Student: The target is eL31, a protein of the large ribosomal subunit, from TACK group archaea. Its sequence: MSESEAIPERVYVIPLRKAYYVPRKKRANKAVRIIREFVQRHLHVSEVKIGSRLNEYVWSRNCEKPPRKVKVVVRKLDEETAEVDLASE

The starting antibody Fv: VH: QVQLVQSGAEVKKPGSSVKVSCKASGGTISDYSVSWVRQAPGQGLEWMGWIWHLVDATNYAQKFQGRVIITADESSNTAYMELNSLKSEDTAVYYCAKEARERYGSGRRPGAGAFDIWGQGTMVTVSS VL: DIVLTQTPLSLPVSLGDQASISCRSSQSLLSSNGYSVLHWYLQKPGQSPKLLIYKVSNRASGVPDRFSGSGSGTDFTLKISRVEAEDLGVYFCSQEDYKGITTFGAGTKLELK

A model of the two together, with the target as the first chain:
């Protein structure tokens, strides 16, 4: 039985410091926007699916205290869609 | 409508530095990345790096690592490129260019590294 | 870094001719993204470059439909169905890799015979 090659995964460290440049209630939303735009740019996709572990990590302290940076794993699912989640380890 | 207007021509001596400005109008410079691209007389285009203010990130071509510093000042809506330790080979026209954004439903997304608006260029001459 | 090789470097034409310009990448632009991303610019004499085609085949705003782009993987082509005087100048291809690094081809000068 032949195995197809795994879909390529890429690891990035995304700085989220700019999320703190908005009012406290909007910071987690800004962090998600930064992650989404980063992935859209580097994978050349229009749609980004945020994984559950990453979502929980960004929102874990309510919307006011997103992390300063995040290490993520990203893979392209199809021509216009990528998936991003919190990196293991 | 975004426009990029660059600072005027400069004549520099070898070993010195130059800092070229790129002022945006008709839009906010922090909404997209800005790249710097140079062109030596009679030569092709050479990408130097970009600044992506949204993400607080810069990226530089390996050739210019350690010599180029790209910055932005949101309050003046201006990006800057500083090139240090100038040599005669650095004589070129220096352009700033903004990341294209394309329609995506009712919004916009990054244009995959395309540059849709360019400054007019700044001639930097390095001679002894 | 990905090297883009353009051919020819000079393309003499008569007005009304069809023109074809090639851009070849040193690495596949398809493999890791599942989708090729390559852009074309025109620089007319004394002017800044202008975006012509983005993402292989999409014309930028205001670009006439006589310009078309095609290709995938390592081989990409820009075609002009009927060259007009305003099309003369230097054409550059470019790409941005997964690290955010942009490279340009050396350029193809479209000029009158």
């Amino acid at each position: 039985m032949s195995e197809s090659e795994a879909i390529p995964e890429r690891v990035y460290v995304i700085p989220l410091r700019k999320a703190y440049y908005v009012p406290r209630k909007k910071r987690a939303n800004k962090a998600v926007r930064i992650i989404r735009e980063f992935v859209q740019r580097h994978l050349h996709v229009s749609e980004v699916k945020i994984g559950s572990r990453l979502n929980e990590y960004v929102w874990s302290r309510n919307c006011e205290k997103p992390p300063r940076k995040v290490k993520v794993v990203v893979r392209k699912l199809d021509e216009e869609t990528a998936e991003v989640d919190l990196a293991s380890e | 409508q975004v426009q990029l207007v660059q600072s005027g021509a400069e004549v520099k001596k070898p070993g010195s530095s130059v800092k070229v400005s790129c002022k945006a109008s008709g839009g906010t410079i922090s909404d997209y990345s800005v790249s710097w691209v140079r062109q030596a007389p009679g030569q092709g285009l050479e990408w130097m790096g970009w600044i992506w203010h949204l993400v607080d990130a810069t990226n530089y071509a390996q050739k210019f690592q350690g010599r180029v510093i790209i910055t932005a000042d949101e309050s003046s809506n201006t990006a800057y490129m500083e090139l240090n330790s100038l040599k005669s080979e650095d004589t070129a026209v220096y352009y700033c260019a903004k990341e294209a954004r394309e329609r995506y439903g009712s919004g916009r997304r990054p244009g995959a590294g395309a540059f849709d608006i360019w400054g007019q260029g700044t001639m930097v001459t390095v001679s002894s | 870094d990905i090297v883009l090789t353009q051919t020819p470097l000079s393309l003499p034409v008569s007005l009304g001719d069809q023109a074809s310009i090639s851009c070849r990448s040193s690495q596949s632009l398809l493999s890791s993204n599942g989708y090729s991303v390559l852009h074309w610019y025109l620089q007319k004499p004394g002017q800044s470059p202008k975006l012509l085609i983005y993402k292989v085949s999409n014309r930028a705003s205001g670009v006439p439909d006589r310009f078309s782009g095609s290709g995938s993987g390592t081989d990409f082509t820009l075609k002009i169905s009927r060259v007009e005087a305003e099309d003369l100048g230097v054409y550059f291809c470019s790409q941005e890799d997964y690290k955010g690094i942009t490279t340009f081809g050396a350029g193809t000068k479209l000029e009158l015979k």

Where is the site?

Tutor: It centres on a helical stretch including E37, R41 and H42, with nearby strands and loops. Target residues have no prefix; H: and L: mark the antibody's heavy and light chains, each numbered sequentially. All structures and binding effects here are computed, not measured.

Student: The first design has H:V55I and H:E102R. H:V55 rests on P15 and I34; H:E102 has no steady contact. Does predicted binding increase, decrease or stay unchanged?

Tutor: It decreases. The model finds no reliable pose, so neither edit can be singled out. The start remains the baseline, our best design so far.

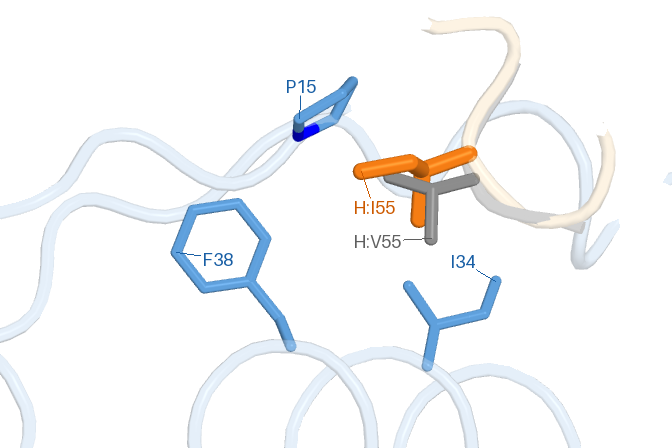
H:V55I near P15, I34 and F38, with old side chains gray, new ones orange and target residues blue. Throughout, dashed lines are the polar contacts of just the one model drawn; the text goes by what most predictions agree on, which may be fewer bonds.

Student: Next, H:V55I with H:L54F, H:A57T and L:G100N. H:L54 lies against R33 and E37, H:A57 has no steady contact, and L:G100 grazes H42. Claim: this binds better. Agree or disagree?

Tutor: Agree, it is predicted to bind better and becomes the baseline. The pose shifts. H:F54 spreads across K30, R33, I34 and E37, H:I55 moves onto E37 and F38, and H:T57 brushes P15, F38 and H42. L:N100 hydrogen-bonds to the H42 backbone, and L:E96 to H44, though hydrogen bonds to S46 are lost. Broader helix coverage and the new bonds may both help.

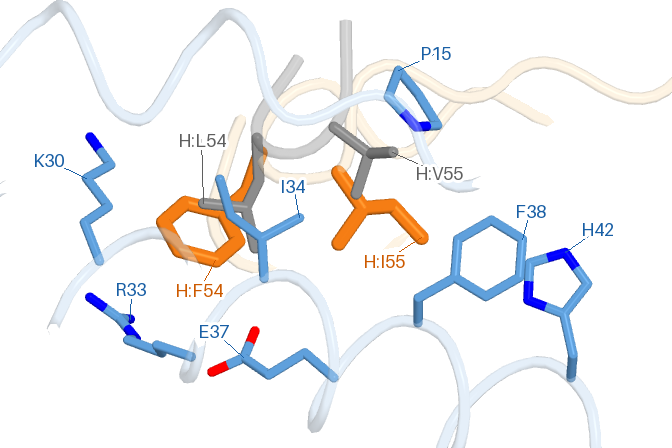
H:L54F and H:V55I near K30, R33, I34, E37 and F38.

Student: H:S33 hydrogen-bonds to R41 and lies against it. Does H:S33N undermine the baseline?

Tutor: Yes, predicted binding weakens. Asparagine keeps both interactions, but H:W50 loses R41 and H:I55 loses E37. The larger side chain probably crowds its neighbours.

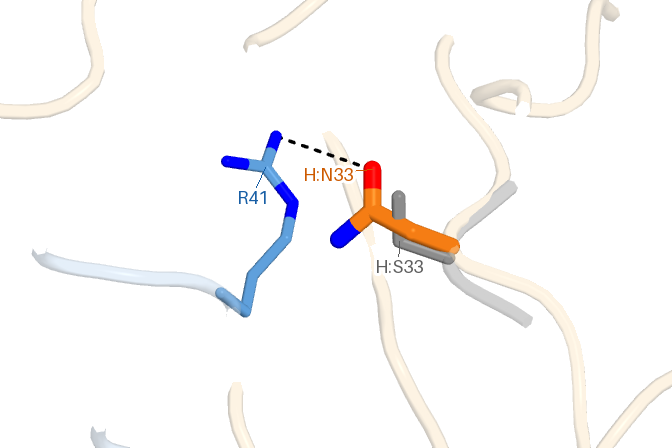
H:S33N beside R41.

Student: H:W50 presses against R41, and H:Y104 against S46. Rank H:W50Q plus H:Y104N against the baseline.

Tutor: The baseline is predicted to bind more strongly. H:N104 hydrogen-bonds to S46, but H:Q50 has no steady contact. Aromatic faces suit arginine's flat, charged end, so losing tryptophan is a plausible cost, though not an isolated one.

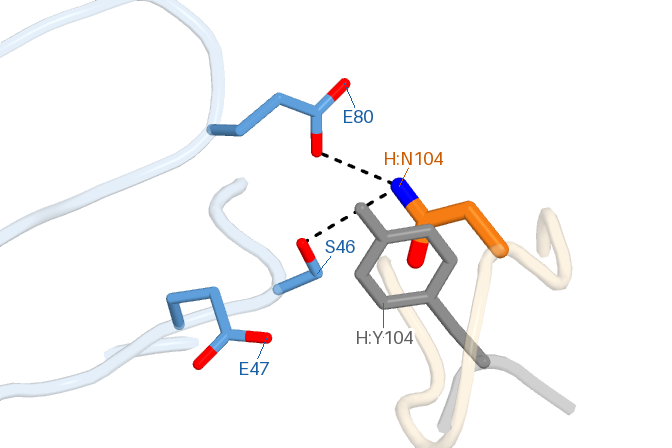
H:Y104N near S46, E47 and E80.

Student: L:N33 makes no lasting contact. With L:N33G, does the binder become less sticky?

Tutor: No, it is modelled as about equally sticky, and the baseline stays. Glycine only skims K76; there was apparently little to lose.

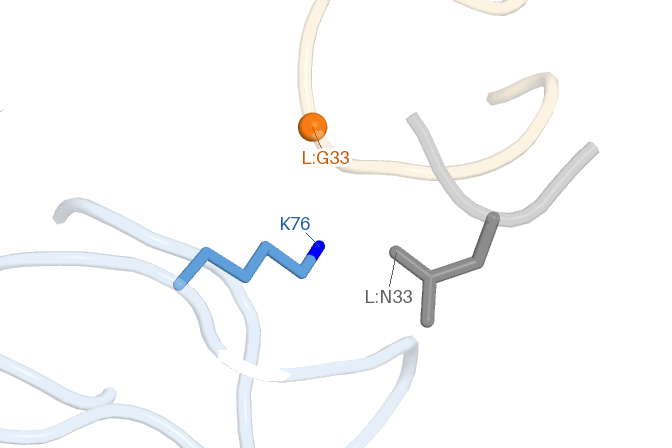
L:N33G near K76, with the old binder laid onto the new pose.

Student: Now H:F54L, H:E99K, L:E96L and L:Y98I. H:F54 covers the helix, both glutamates form salt bridges with R41, L:E96 also bonds to H44, and L:Y98 rests on R10 with a backbone hydrogen bond. Good or bad for binding?

Tutor: Very bad, in the prediction, with no dependable pose. Removing both negative charges around R41 and adding a positive one is a likely cause, but the edits are entangled.

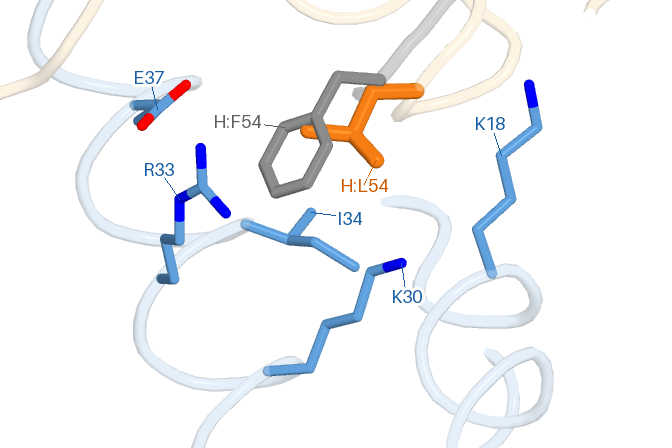
H:F54L near K30, R33, I34 and E37, with the variant laid onto the earlier pose.

Student: Take L:Y98S alone, replacing that tyrosine on R10. Is binding increased, decreased or unchanged?

Tutor: Essentially unchanged, as computed, so the baseline holds. Serine loses the packing but keeps the backbone hydrogen bond, suggesting the ring adds little.

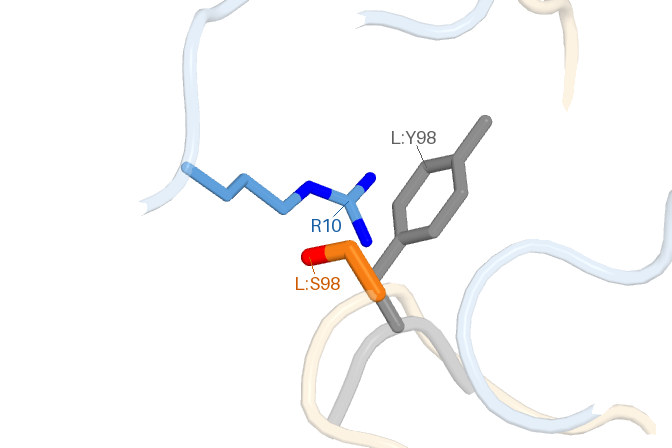
L:Y98S beside R10.

Student: H:T57 brushes P15, F38 and H42, while H:R109 touches S46 and forms a salt bridge with E80. Claim: H:T57Y with H:R109F binds better. Agree?

Tutor: Disagree; it is predicted to bind worse. H:Y57 settles on P15 and F38, and H:F109 on R41, but the pose shifts. The E80 salt bridge and the H:S33 hydrogen bond to R41 disappear, perhaps outweighing the new packing.

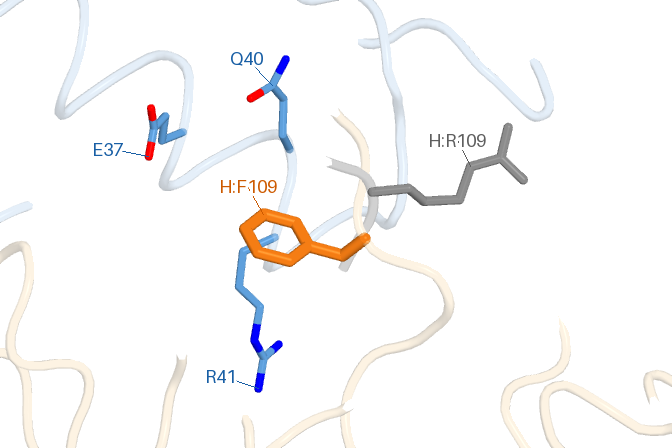
H:R109F near E37, Q40 and R41, with the old binder laid onto the new pose.

Student: H:A112 sits against H44, and L:Y98 against R10. Does H:A112G with L:Y98S undermine the baseline?

Tutor: No, it improves predicted binding, and both edits join the baseline. Each new residue only grazes its old partner, so these contacts don't explain the gain. Since L:Y98S alone is neutral, glycine or the combination seems responsible, possibly by letting the heavy loop settle differently.

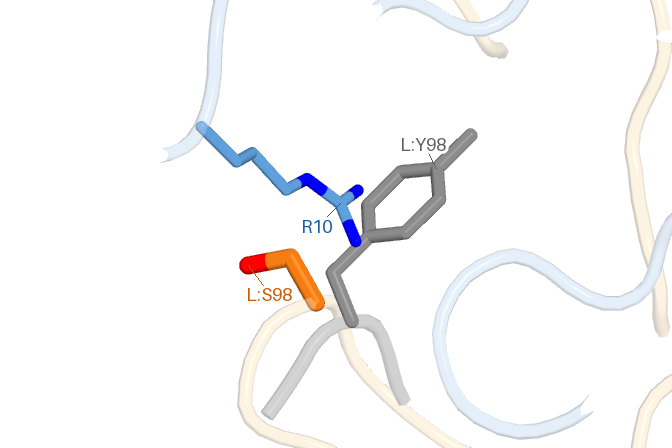
L:Y98S next to R10.

Student: L:S32 skims A6, I7 and P8; L:E96 bonds to R41 and H44. Which binds more strongly, the baseline or L:S32R plus L:E96D?

Tutor: The baseline, by a wide predicted margin. L:R32 brushes E3, E5 and P8, and L:D96 keeps glutamate's interactions. Aspartate's shorter reach might strain them, but the contacts give no clear explanation.

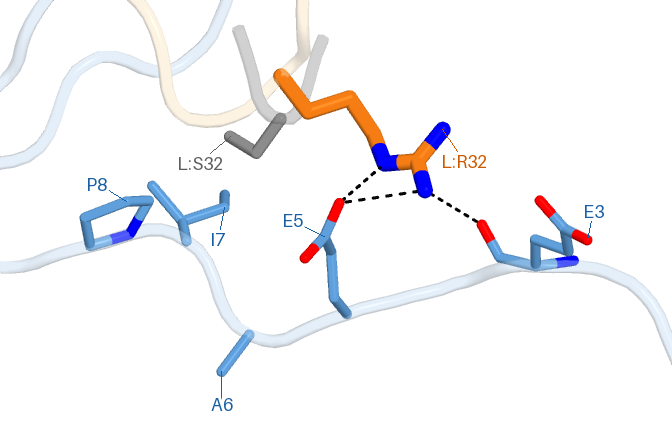
L:S32R near E3, E5, A6, I7 and P8.

Student: Consider H:F54D, L:S32D, L:E96H and L:N100L. The old residues respectively cover the helix, skim A6 to P8, hold R41 and H44, and bond to the H42 backbone. Is the binder less sticky?

Tutor: Yes, it is expected to be far less sticky, and the pose shifts. H:D54 pairs with K30 but sits near the like-charged E37. L:D32 has no steady contact, L:H96 loses the R41 salt bridge, and L:L100 lies on R41 and H42 without the hydrogen bond. Any of these could contribute.

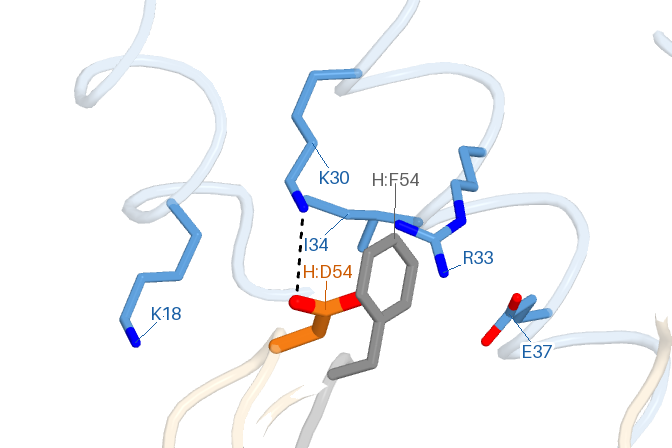
H:F54D near K30, R33, I34 and E37.

Student: From the same light-chain serine near P8 and asparagine bonded to H42, are L:S32L and L:N100T good or bad?

Tutor: Bad for predicted binding. L:L32 gains packing on I7 and P8, while L:T100 touches H42 without bonding to its backbone. That hydrogen bond may be worth more than the added nonpolar contact.

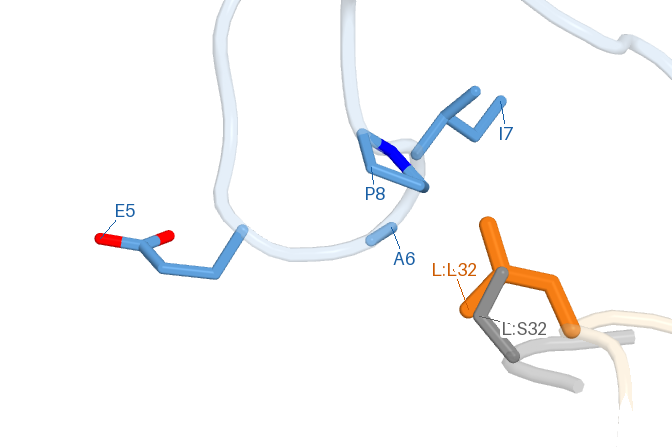
L:S32L near E5, A6, I7 and P8.

Student: H:E99 forms a salt bridge with R41 and a hydrogen bond with H44. How would you classify H:E99F?

Tutor: Predicted binding decreases sharply, and no credible pose emerges. This lone edit shows the position matters. Phenylalanine adds bulk and can make neither bond, so R41 probably needs an acidic partner here.

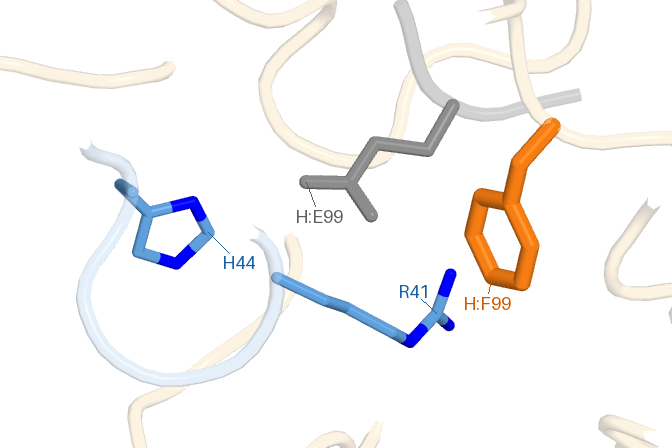
H:E99F near R41 and H44.

Student: H:W52 lies against E37 and R41. Claim: H:W52Y is a better binder. Agree or disagree?

Tutor: Agree, it is predicted to bind far better and becomes the baseline. Tyrosine keeps that packing and adds a hydrogen bond to E37, so it likely suits both the arginine and the glutamate. Further away, H:Y104 and H:R109 gain packing on E80, and L:N33 on D78.

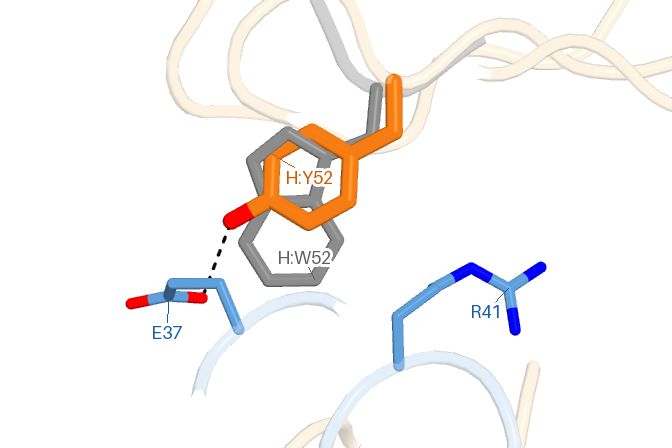
H:W52Y beside E37 and R41.

Student: Now H:F54S, H:D56E, H:P110Y and L:Y35E. H:F54 covers the helix, H:D56 pairs with R17 and touches P15 and K18, H:P110 rests on Q40 and H44, and L:Y35 on E79. Do these undermine the baseline?

Tutor: Yes, modelled binding falls. H:S54 hydrogen-bonds to E37 and H:E56 keeps the R17 salt bridge, but H:Y110 makes only glancing contacts and L:E35 puts negative charge beside E79. H:R101 also loses its salt bridge with E37. Lost packing and repulsion plausibly outweigh the gains.

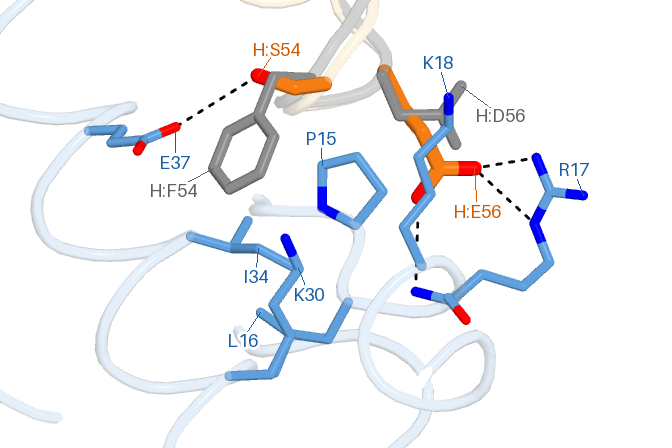
H:D56E and H:F54S near P15, R17, K18, K30, I34 and E37.

Student: H:W50 presses on R41, and L:S98 has a backbone hydrogen bond to R10. How does H:W50L with L:S98T rank?

Tutor: The baseline is predicted to be much stronger. H:L50 hardly reaches R41, L:T98 touches R10 without the bond, and H:Y52 loses packing on E37. Both designs replacing H:W50 fare worse, which suggests its ring matters, though each carries another edit.

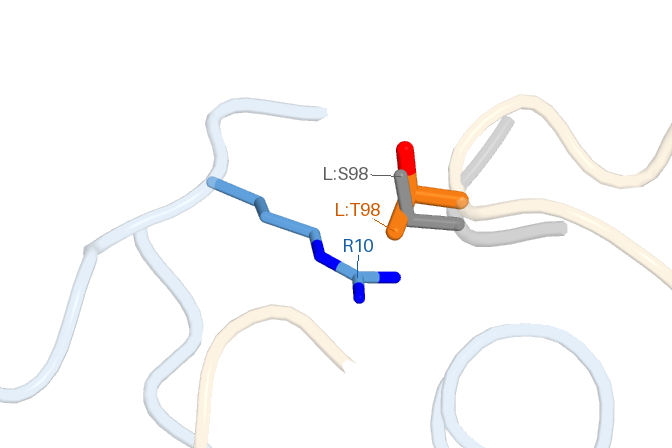
L:S98T beside R10.

Student: H:Y104 rests on E80. With H:Y104H, is the binder less sticky?

Tutor: No, it comes out about equally sticky in the model, and the baseline stays. Histidine has no steady contact, while H:R108 gains a salt bridge with E37. Either that compensates or the tyrosine contributes little.

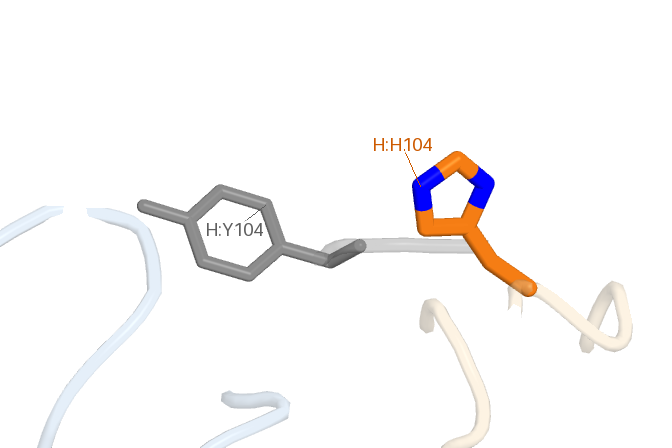
H:Y104H, with the old binder laid onto the new pose and no target residue close enough to draw.

Student: H:D56 pairs with R17 and touches P15 and K18; L:Y35 lies on E79. Good or bad: H:D56N with L:Y35R?

Tutor: Very bad, by prediction. L:R35 gains a salt bridge with E79, but H:N56 loses the one with R17 and keeps only K18. Negative charge beside those basic residues may matter more, although losing the tyrosine could also hurt.

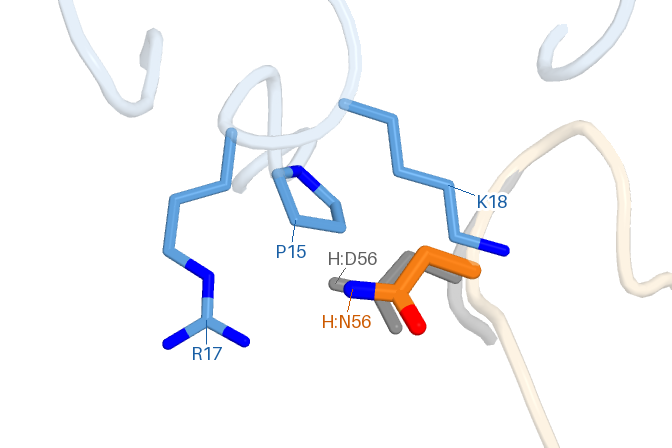
H:D56N near P15, R17 and K18.

Student: Which design is best overall?

Tutor: The one that adds H:W52Y to H:L54F, H:V55I, H:A57T, H:A112G, L:Y98S and L:G100N. It is predicted to bind far better than the start, with a confidently modelled interface. Its sequence: VH: QVQLVQSGAEVKKPGSSVKVSCKASGGTISDYSVSWVRQAPGQGLEWMGWIYHFIDTTNYAQKFQGRVIITADESSNTAYMELNSLKSEDTAVYYCAKEARERYGSGRRPGGGAFDIWGQGTMVTVSS VL: DIVLTQTPLSLPVSLGDQASISCRSSQSLLSSNGYSVLHWYLQKPGQSPKLLIYKVSNRASGVPDRFSGSGSGTDFTLKISRVEAEDLGVYFCSQEDSKNITTFGAGTKLELK

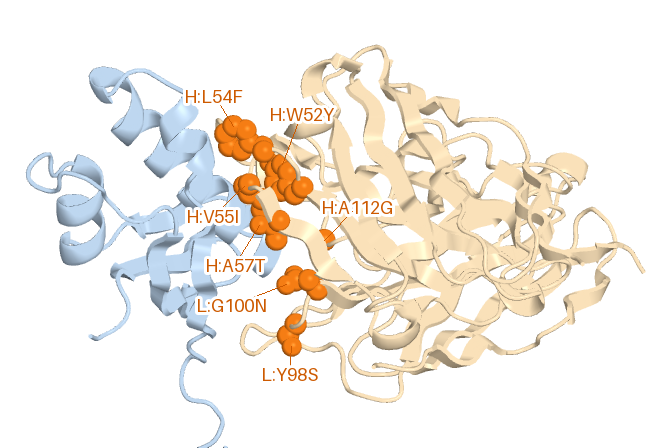
The final complex, target pale blue and binder pale orange, with side chains that differ from the start as orange spheres.

Student: What does this target want from a binder?

Tutor: The predictions favor surrounding R41 with glutamates at H:99 and L:96, aromatic rings at H:50 and H:52, and a small serine at H:33. Single edits give the clearest support for H:E99, H:S33 and H:Y52, which also hydrogen-bonds to E37.

Combined edits suggest phenylalanine at H:54 across the helix, an acid at H:56 for R17, asparagine at L:100 for the H42 backbone, arginine at H:109 for E80, and glycine at H:112 together with serine at L:98. H:104 and L:33 seem more tolerant.

The predictions argue against crowding R41, removing its acidic partners, placing acids beside E37 or E79, and trading established polar bonds for extra nonpolar contact.